# Editing a small helical binder against archaeal ribosomal protein eL20

The target is the large ribosomal subunit protein eL20 from Archaea.

Target sequence: MKAFEVSGQFIESHRKWQPFALEVAAADESAAKEKTLALMGSRHKVKRKNIQIVVVKSLRVEEVTDHAVRHMLEAKK

Starting design, a 77-residue minibinder: SEEEEERELEEILERLVSIVRGLIEAGLIEEASRLARFVLRRLERLFSPSMRRRIRRMRRRMARLLAEAEEEARRRQ

The predicted pose of the binder on its target:
Amino acid sequence: MKAFEVSGQFIESHRKWQPFALEVAAADESAAKEKTLALMGSRHKVKRKNIQIVVVKSLRVEEVTDHAVRHMLEAKK
Amino acid sequence: SEEEEERELEEILERLVSIVRGLIEAGLIEEASRLARFVLRRLERLFSPSMRRRIRRMRRRMARLLAEAEEEARRRQ
């Protein structure tokens, strides 16, 4: 289990792209992308075609700011 | 390693350029500018100081691309 920062942009209603950044715990980059698409879809009611991922970067545990993600990584160690 | 970090950064920067060019072609220049600034700022935080020169170089390249796009848009209308 690794931590990733995923960032990019998505389209809200009214045709305007909005930047986003979030952290996820996942096994690899592919899983991090899929989890991000699911989270963005759930949170913002946007279809996958309206989400563009630009950055997928692995994080060391000390770089993680999301408490749930950090806790999950530390518990698994 | 620094070599892995450099390769990782280059892949992200190539994706950013591709997306920015696509937004410019679609007439979404403000969105392209906002995405470029957002992503490059995130990369400065995520990568080691040794990558600053590459990120700064890309920031200058983005500034040129966006300035050219703004001028082109004004000439048409």

Every structure and every verdict below is computed, not measured, so whether any of these proteins really binds is unknown.

## I19V/A26R/E31D

Would changing I19 to V, A26 to R and E31 to D leave the binder holding the target any differently from the parent sequence, here the starting design? Yes, more strongly, by prediction. All three changes are carried forward.

Residues 19 and 26 lie on the binder's first helix, and 31 lies on the second. V19 stays as marginal as I19 was, near the target's Q9, Q52 and V54, and R26 only grazes W17. The clearer shift is at 31: E31 rests against the target's W17, while D31 keeps that contact and adds an H-bond to the W17 backbone. The shorter acid may simply fit better here, but the three changes arrive together, so none can claim the gain.

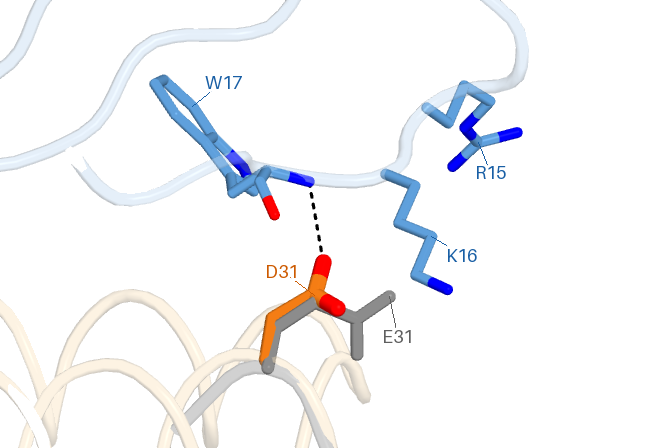
E31D in close-up, with the old side chain gray, the new one orange and the target's R15, K16 and W17 blue. The close-ups each come from a single predicted structure, whose polar contacts are dashed; some don't hold up in repeat predictions, and the text doesn't count them.

## E8T/V19T/F38E

If E8 and V19 both become T and F38 becomes E, does predicted binding go down? Yes, it drops a long way, and the parent sequence stays as it was.

In the parent, E8 lies against the target's K57, with the like-charged E29 nearby. V19 sits at the edge of the interface, and F38, on the second helix, covers P19, F20 and A21. The model of this mutant is too uncertain to show what replaces those contacts. A plausible inference is that a charged E38 suits that largely nonpolar patch poorly, though the other two changes may share the blame.

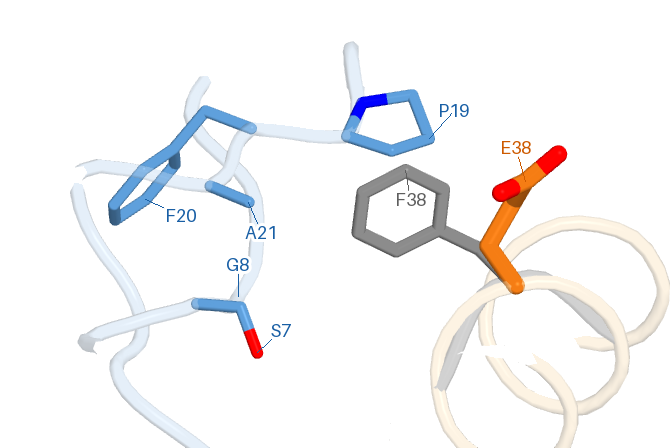
F38E laid onto the earlier design's pose, near the target's S7, G8, P19, F20 and A21.

## D31E/S33R/F38N

True or false: putting E back at 31, with S33R and F38N alongside, strengthens binding to the target. False; binding is predicted to be far weaker, and none of the three is kept.

E31 still touches the target's W17 but loses the H-bond to its backbone. Position 33 has no steady target contact before or after. N38 loses everything F38 had on P19, F20 and A21, and the binder's R34 comes away from P19. E8 gains a salt bridge with K57 and H-bonds to S58, which evidently don't compensate in the prediction. Losing the aromatic ring is a likely contributor, but the changes aren't separated.

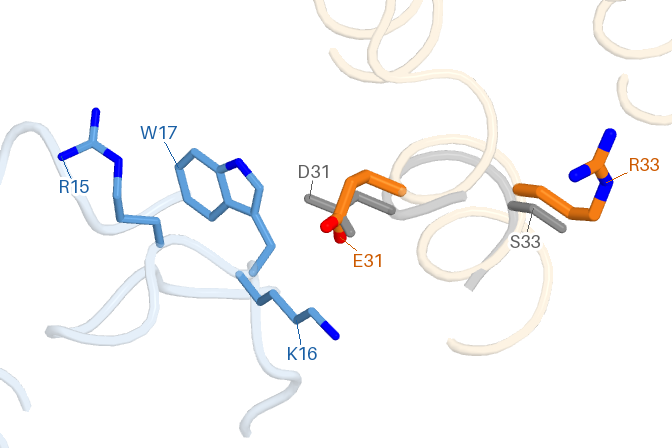
D31E and S33R, beside the target's R15, K16 and W17.

## L46W

Is L46W expected to be affinity-enhancing or affinity-reducing? Expected to be reducing, by a clear but not extreme margin, so L46 stays.

L46, late in the second helix, packs on the target's E5 and K57. W46 keeps both, adds an H-bond to E5 and spreads onto L59 and E63. By local contacts alone, that looks like a gain. Elsewhere, though, the binder's V39 lets go of V54. Perhaps the bulky ring shifts its neighbors, but the contacts don't fully explain the result.

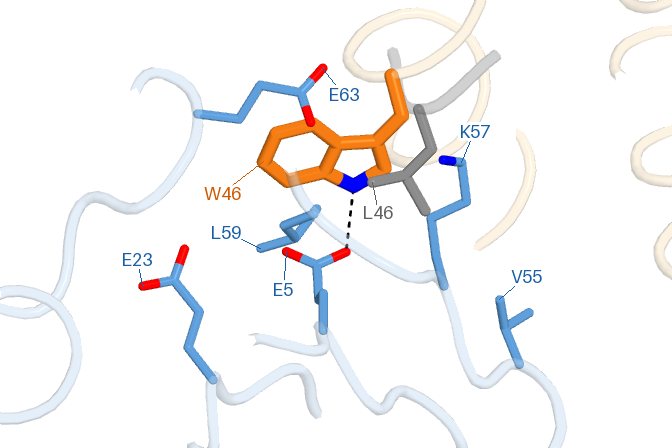
L46W, among the target's E5, E23, V55, K57, L59 and E63.

## L46A

May I ask whether the L46A mutant binds the target less or more avidly than the parent sequence? Far less avidly, the prediction says, and L46 is retained.

A46 still touches the target's K57 but no longer reaches E5. Two contacts appear elsewhere: E8 forms a salt bridge with K57, and R42 leans on A21. They don't rescue the mutant. The simplest inference is size: alanine offers much less nonpolar surface than leucine.

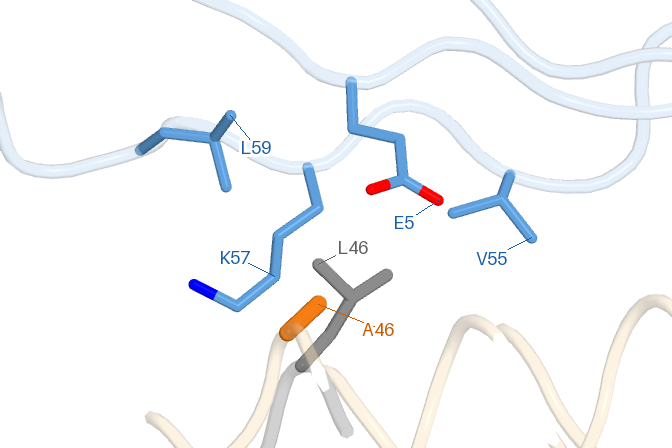
L46A, near the target's E5, V55, K57 and L59.

## D31Y

Assume D31Y were introduced. Is binding to the target predicted to drop? Yes, and by a large margin, so the parent sequence keeps D31.

Y31 is hardly short of contacts. It packs on the target's I11, R15 and W17 and H-bonds to the backbone of R15 and K16. But D31's own H-bond to the W17 backbone is gone, and the binder's R34 loses both its H-bond to that backbone and its packing on P19. The large ring probably displaces R34, trading one set of contacts for a less favorable one.

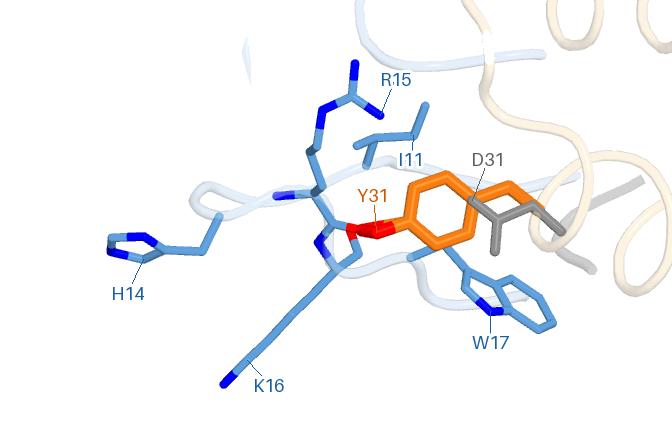
D31Y, with the target's I11, H14, R15, K16 and W17.

## E8K/F38K/L46I

Would E8K, F38K and L46I together leave the binder gripping the target any differently from the parent sequence? Yes, far more weakly, according to the prediction. Nothing is carried forward.

The parent has E8 against the target's K57, F38 over P19, F20 and A21, and L46 on E5 and K57. No reliable picture of the mutant's contacts emerges. Charge offers a tentative reason: K8 would put a positive side chain where E8 faces the positive K57. How much each change matters is unresolved.

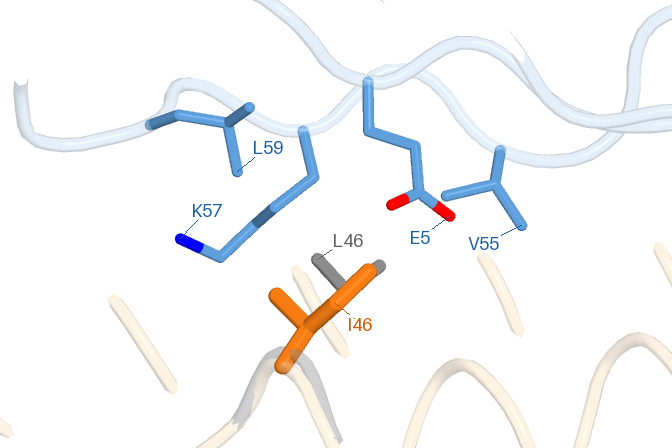
L46I laid onto the earlier design's pose, near the target's E5, V55, K57 and L59.

## V19Q/L35N/L43A

So if V19 becomes Q, L35 becomes N and L43 becomes A, does binding go down? It does, heavily, in the prediction, and the parent sequence is unchanged.

Q19 packs on the target's Q52, and N35 adds an H-bond to Q9 while still touching it. A43, however, loses L43's packing on V55. The binder's L16 also leaves V54, R34 leaves P19, and F38 leaves A21. The likely theme is lost nonpolar contact that the new polar ones don't repay, with no way to divide the cost among the three.

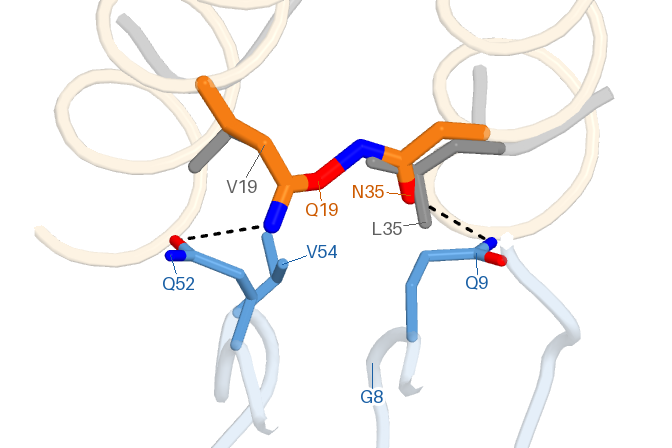
V19Q and L35N, near the target's G8, Q9, Q52 and V54.

## R34M/R42Y/F47P

True or false: R34M, R42Y and F47P together strengthen binding to the target. False; the mutant is predicted to bind far more weakly, and all three original residues stay.

In the parent, R34 H-bonds to the W17 backbone and packs on P19, R42 forms a salt bridge with the target's E5, and F47, in the loop after the second helix, packs on K57. The mutant's modelled pose is too unsure to read. Still, Y42 is uncharged and can't replace the salt bridge with E5, which may be part of the loss.

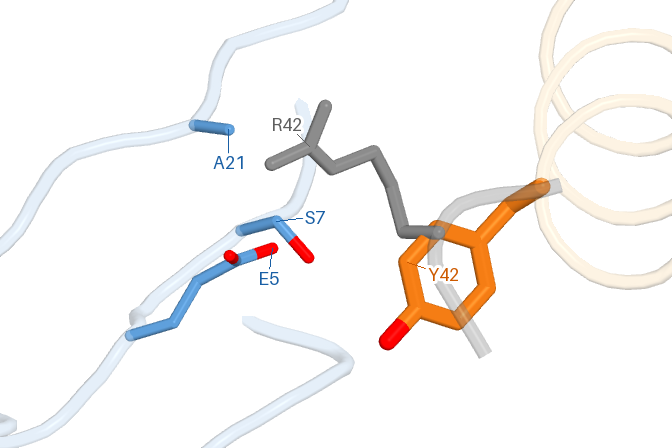
R42Y laid onto the earlier design's pose, near the target's E5, S7 and A21.

## R34Y/L35Y/L46Y

Are three tyrosines, at 34, 35 and 46, expected to be affinity-enhancing or affinity-reducing? Strongly reducing, so the parent sequence carries on without them.

R34 serves the target's W17 and P19, L35 packs on Q9, and L46 packs on E5 and K57. Again the predicted complex is too uncertain to give the new contacts. Three bulky rings at once may be hard to fit along one helix face, but that is only an inference, and the changes can't be told apart.

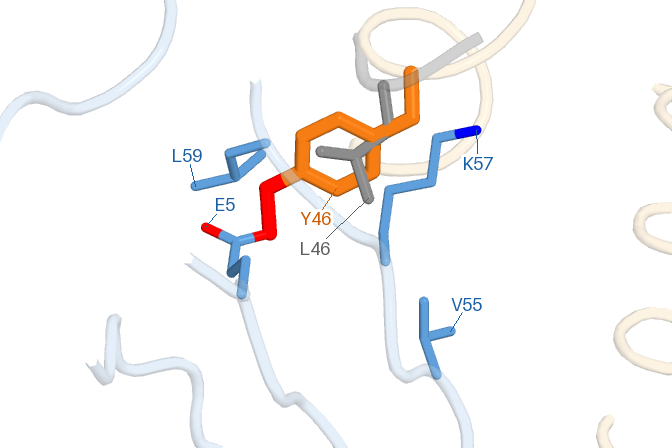
L46Y, near the target's E5, V55, K57 and L59.

## L35N

Does the L35N mutant, with nothing else altered, bind the target less or more avidly than the parent sequence? Less avidly, by prediction: a plain loss, not a drastic one. L35 stays.

N35 looks busy, with H-bonds to the target's Q9 and the W17 backbone and packing on Q9 and P19. Meanwhile the binder's L16 loses V54 and R34 loses P19. As an inference, the polar side chain gains H-bonds at the expense of nonpolar packing around it.

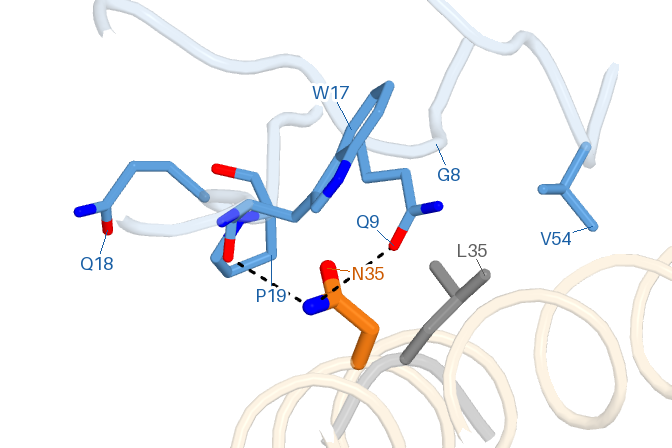
L35N, among the target's G8, Q9, W17, Q18, P19 and V54.

## F38H

Suppose F38H were introduced. Is binding predicted to drop? No, it's predicted to stay about level, and the parent sequence keeps F38.

H38 still packs on the target's P19 and F20, and it adds an H-bond to the F20 backbone while giving up A21. Nearby, the binder's E30 gains a salt bridge with K16, and R34 loses P19. Histidine is also aromatic, which may be why it can stand in for phenylalanine here.

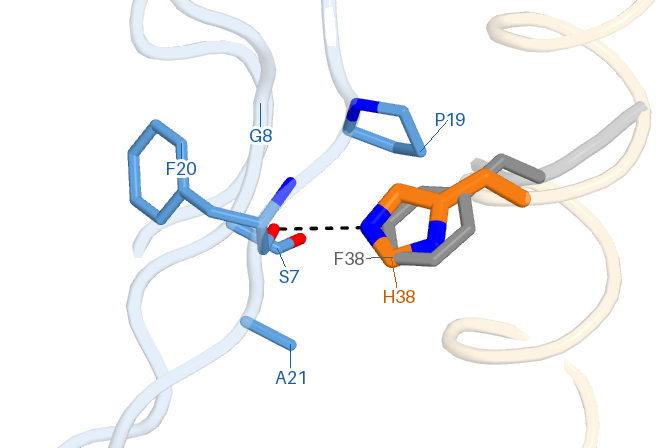
F38H, near the target's S7, G8, P19, F20 and A21.

## L28E

Would L28E leave the binder holding the target any differently from the parent sequence? Yes, more strongly, the prediction says, and E28 joins the parent sequence.

Position 28 is in the loop between the first two helices. L28 only brushes the target's W17, whereas E28 H-bonds to it. D31 also comes to rest on K16, and R34 no longer sits near that like-charged lysine. A polar side chain that can H-bond seems to make better use of this spot than a leucine with little to cover.

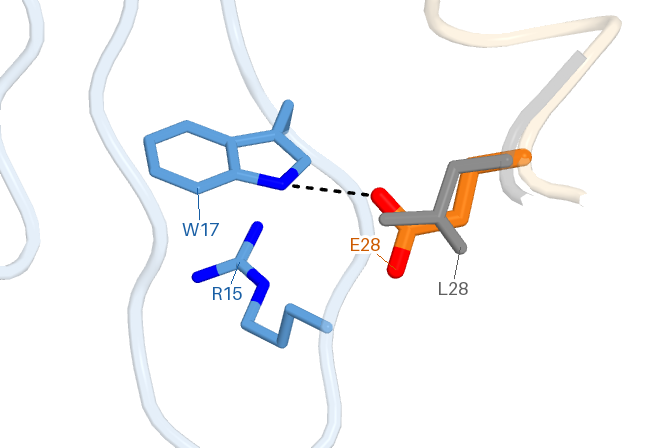
L28E, near the target's R15 and W17.

## D31I

If D31 becomes I, does binding go down? Yes, it falls far in the prediction, and D31 remains.

I31 still packs on the target's W17 but loses K16 and the H-bond to the W17 backbone. The binder's E28 swaps its H-bond to W17 for a salt bridge with the target's R15, while R34 leaves P19 and F38 leaves A21. Isoleucine's side chain can't H-bond, which probably accounts for part of the loss.

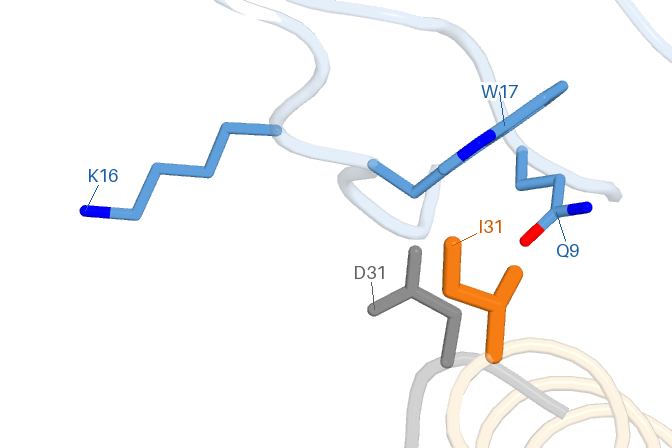
D31I, near the target's Q9, K16 and W17.

## E28T

True or false: E28T strengthens binding to the target. False; binding is predicted to be far weaker, and E28 is kept.

T28 has no steady contact with the target, so the H-bond to W17 disappears, and D31 no longer packs on K16. Threonine can H-bond too, but it is shorter and uncharged, and probably can't reach as glutamate does.

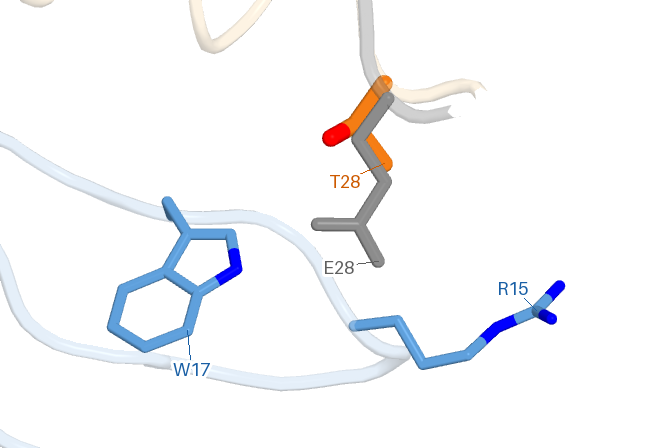
E28T, near the target's R15 and W17.

## E11A

Is E11A expected to be affinity-enhancing or affinity-reducing? Expected to be neither. The result is about level, and the parent sequence keeps E11.

This first-helix residue has no steady target contact as E or as A, and nothing else at the interface shifts. A near-neutral prediction fits that.

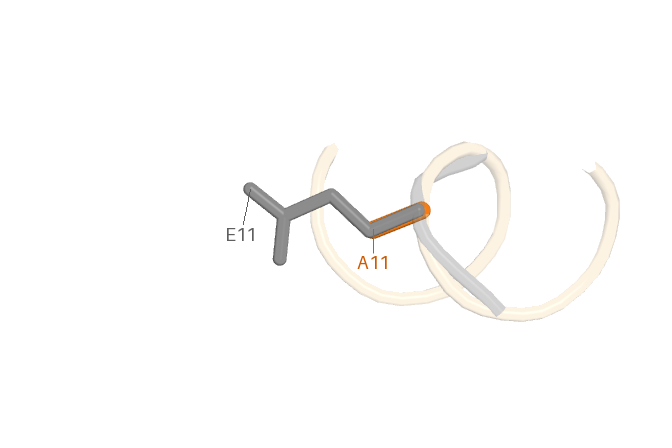
E11A, where no target residue is close enough to be drawn.

## L23N

Does the L23N mutant bind the target less or more avidly than the parent sequence? More avidly, by prediction, and N23 is adopted.

L23, near the end of the first helix, packs on the target's W17. N23 gives that up for an H-bond to Q9. Around it, V19 now packs on V54 and L35 extends onto G8. The likely reason is that a polar side chain suits the polar Q9, while neighboring nonpolar contacts survive and even grow.

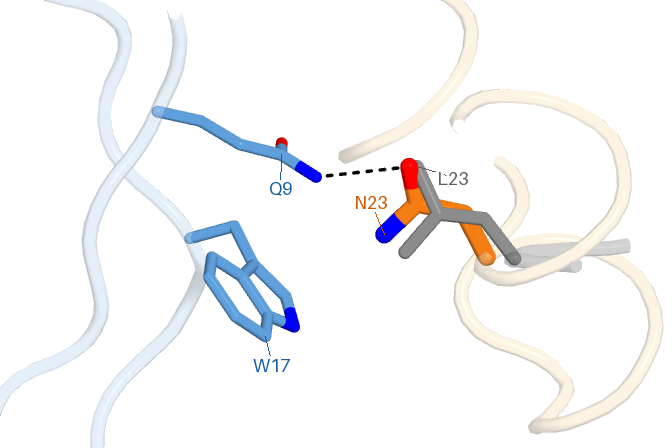
L23N, near the target's Q9 and W17.

## The final design

The overall best is the L23N mutant, which carries I19V, L23N, A26R, L28E and E31D relative to the start. It is predicted to bind far better than the starting design.

Final sequence: SEEEEERELEEILERLVSVVRGNIERGEIEDASRLARFVLRRLERLFSPSMRRRIRRMRRRMARLLAEAEEEARRRQ

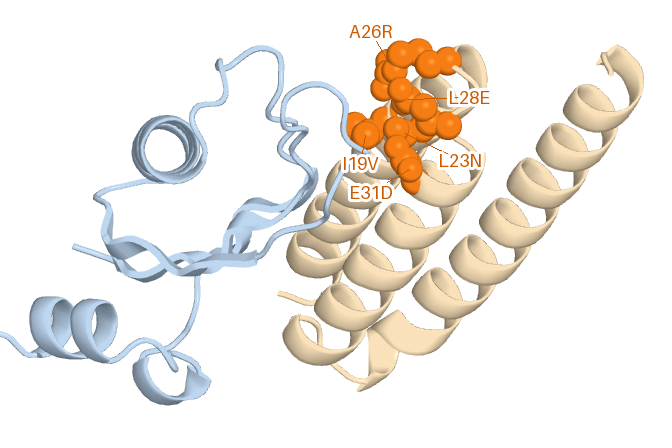
The whole final complex, with the target pale blue, the binder pale orange and the side chains that differ from the start shown as orange spheres.

## What this target wants from a binder

The predictions favor H-bonding side chains around the target's W17. Position 31 wants a short acid: Y and I there each cost a great deal alone, and E did worse only in company with other changes. Position 28 favors glutamate over both leucine and threonine. R34 reaches the W17 backbone and P19, and its replacements failed only in groups, so its own weight is uncertain.

Over P19, F20 and A21, position 38 favors an aromatic, with F and H about equal. E, N and K all appeared in mutants that fell far, though never alone.

Along V54 and V55, the final model relies on nonpolar I12, L16, V19 and L43, a sensible match that was never tested one residue at a time. Position 46 favors leucine by E5 and K57: alanine is much worse, and tryptophan is worse despite touching more. R42 pairs with E5 and E8 lies against K57, so opposite charges look sensible there, but neither was isolated.

Near Q9, asparagine helps at 23 and hurts at 35, so a new H-bond is worth having only if the packing around it holds. Avoid judging a change by its own contacts alone; check what its neighbors lose.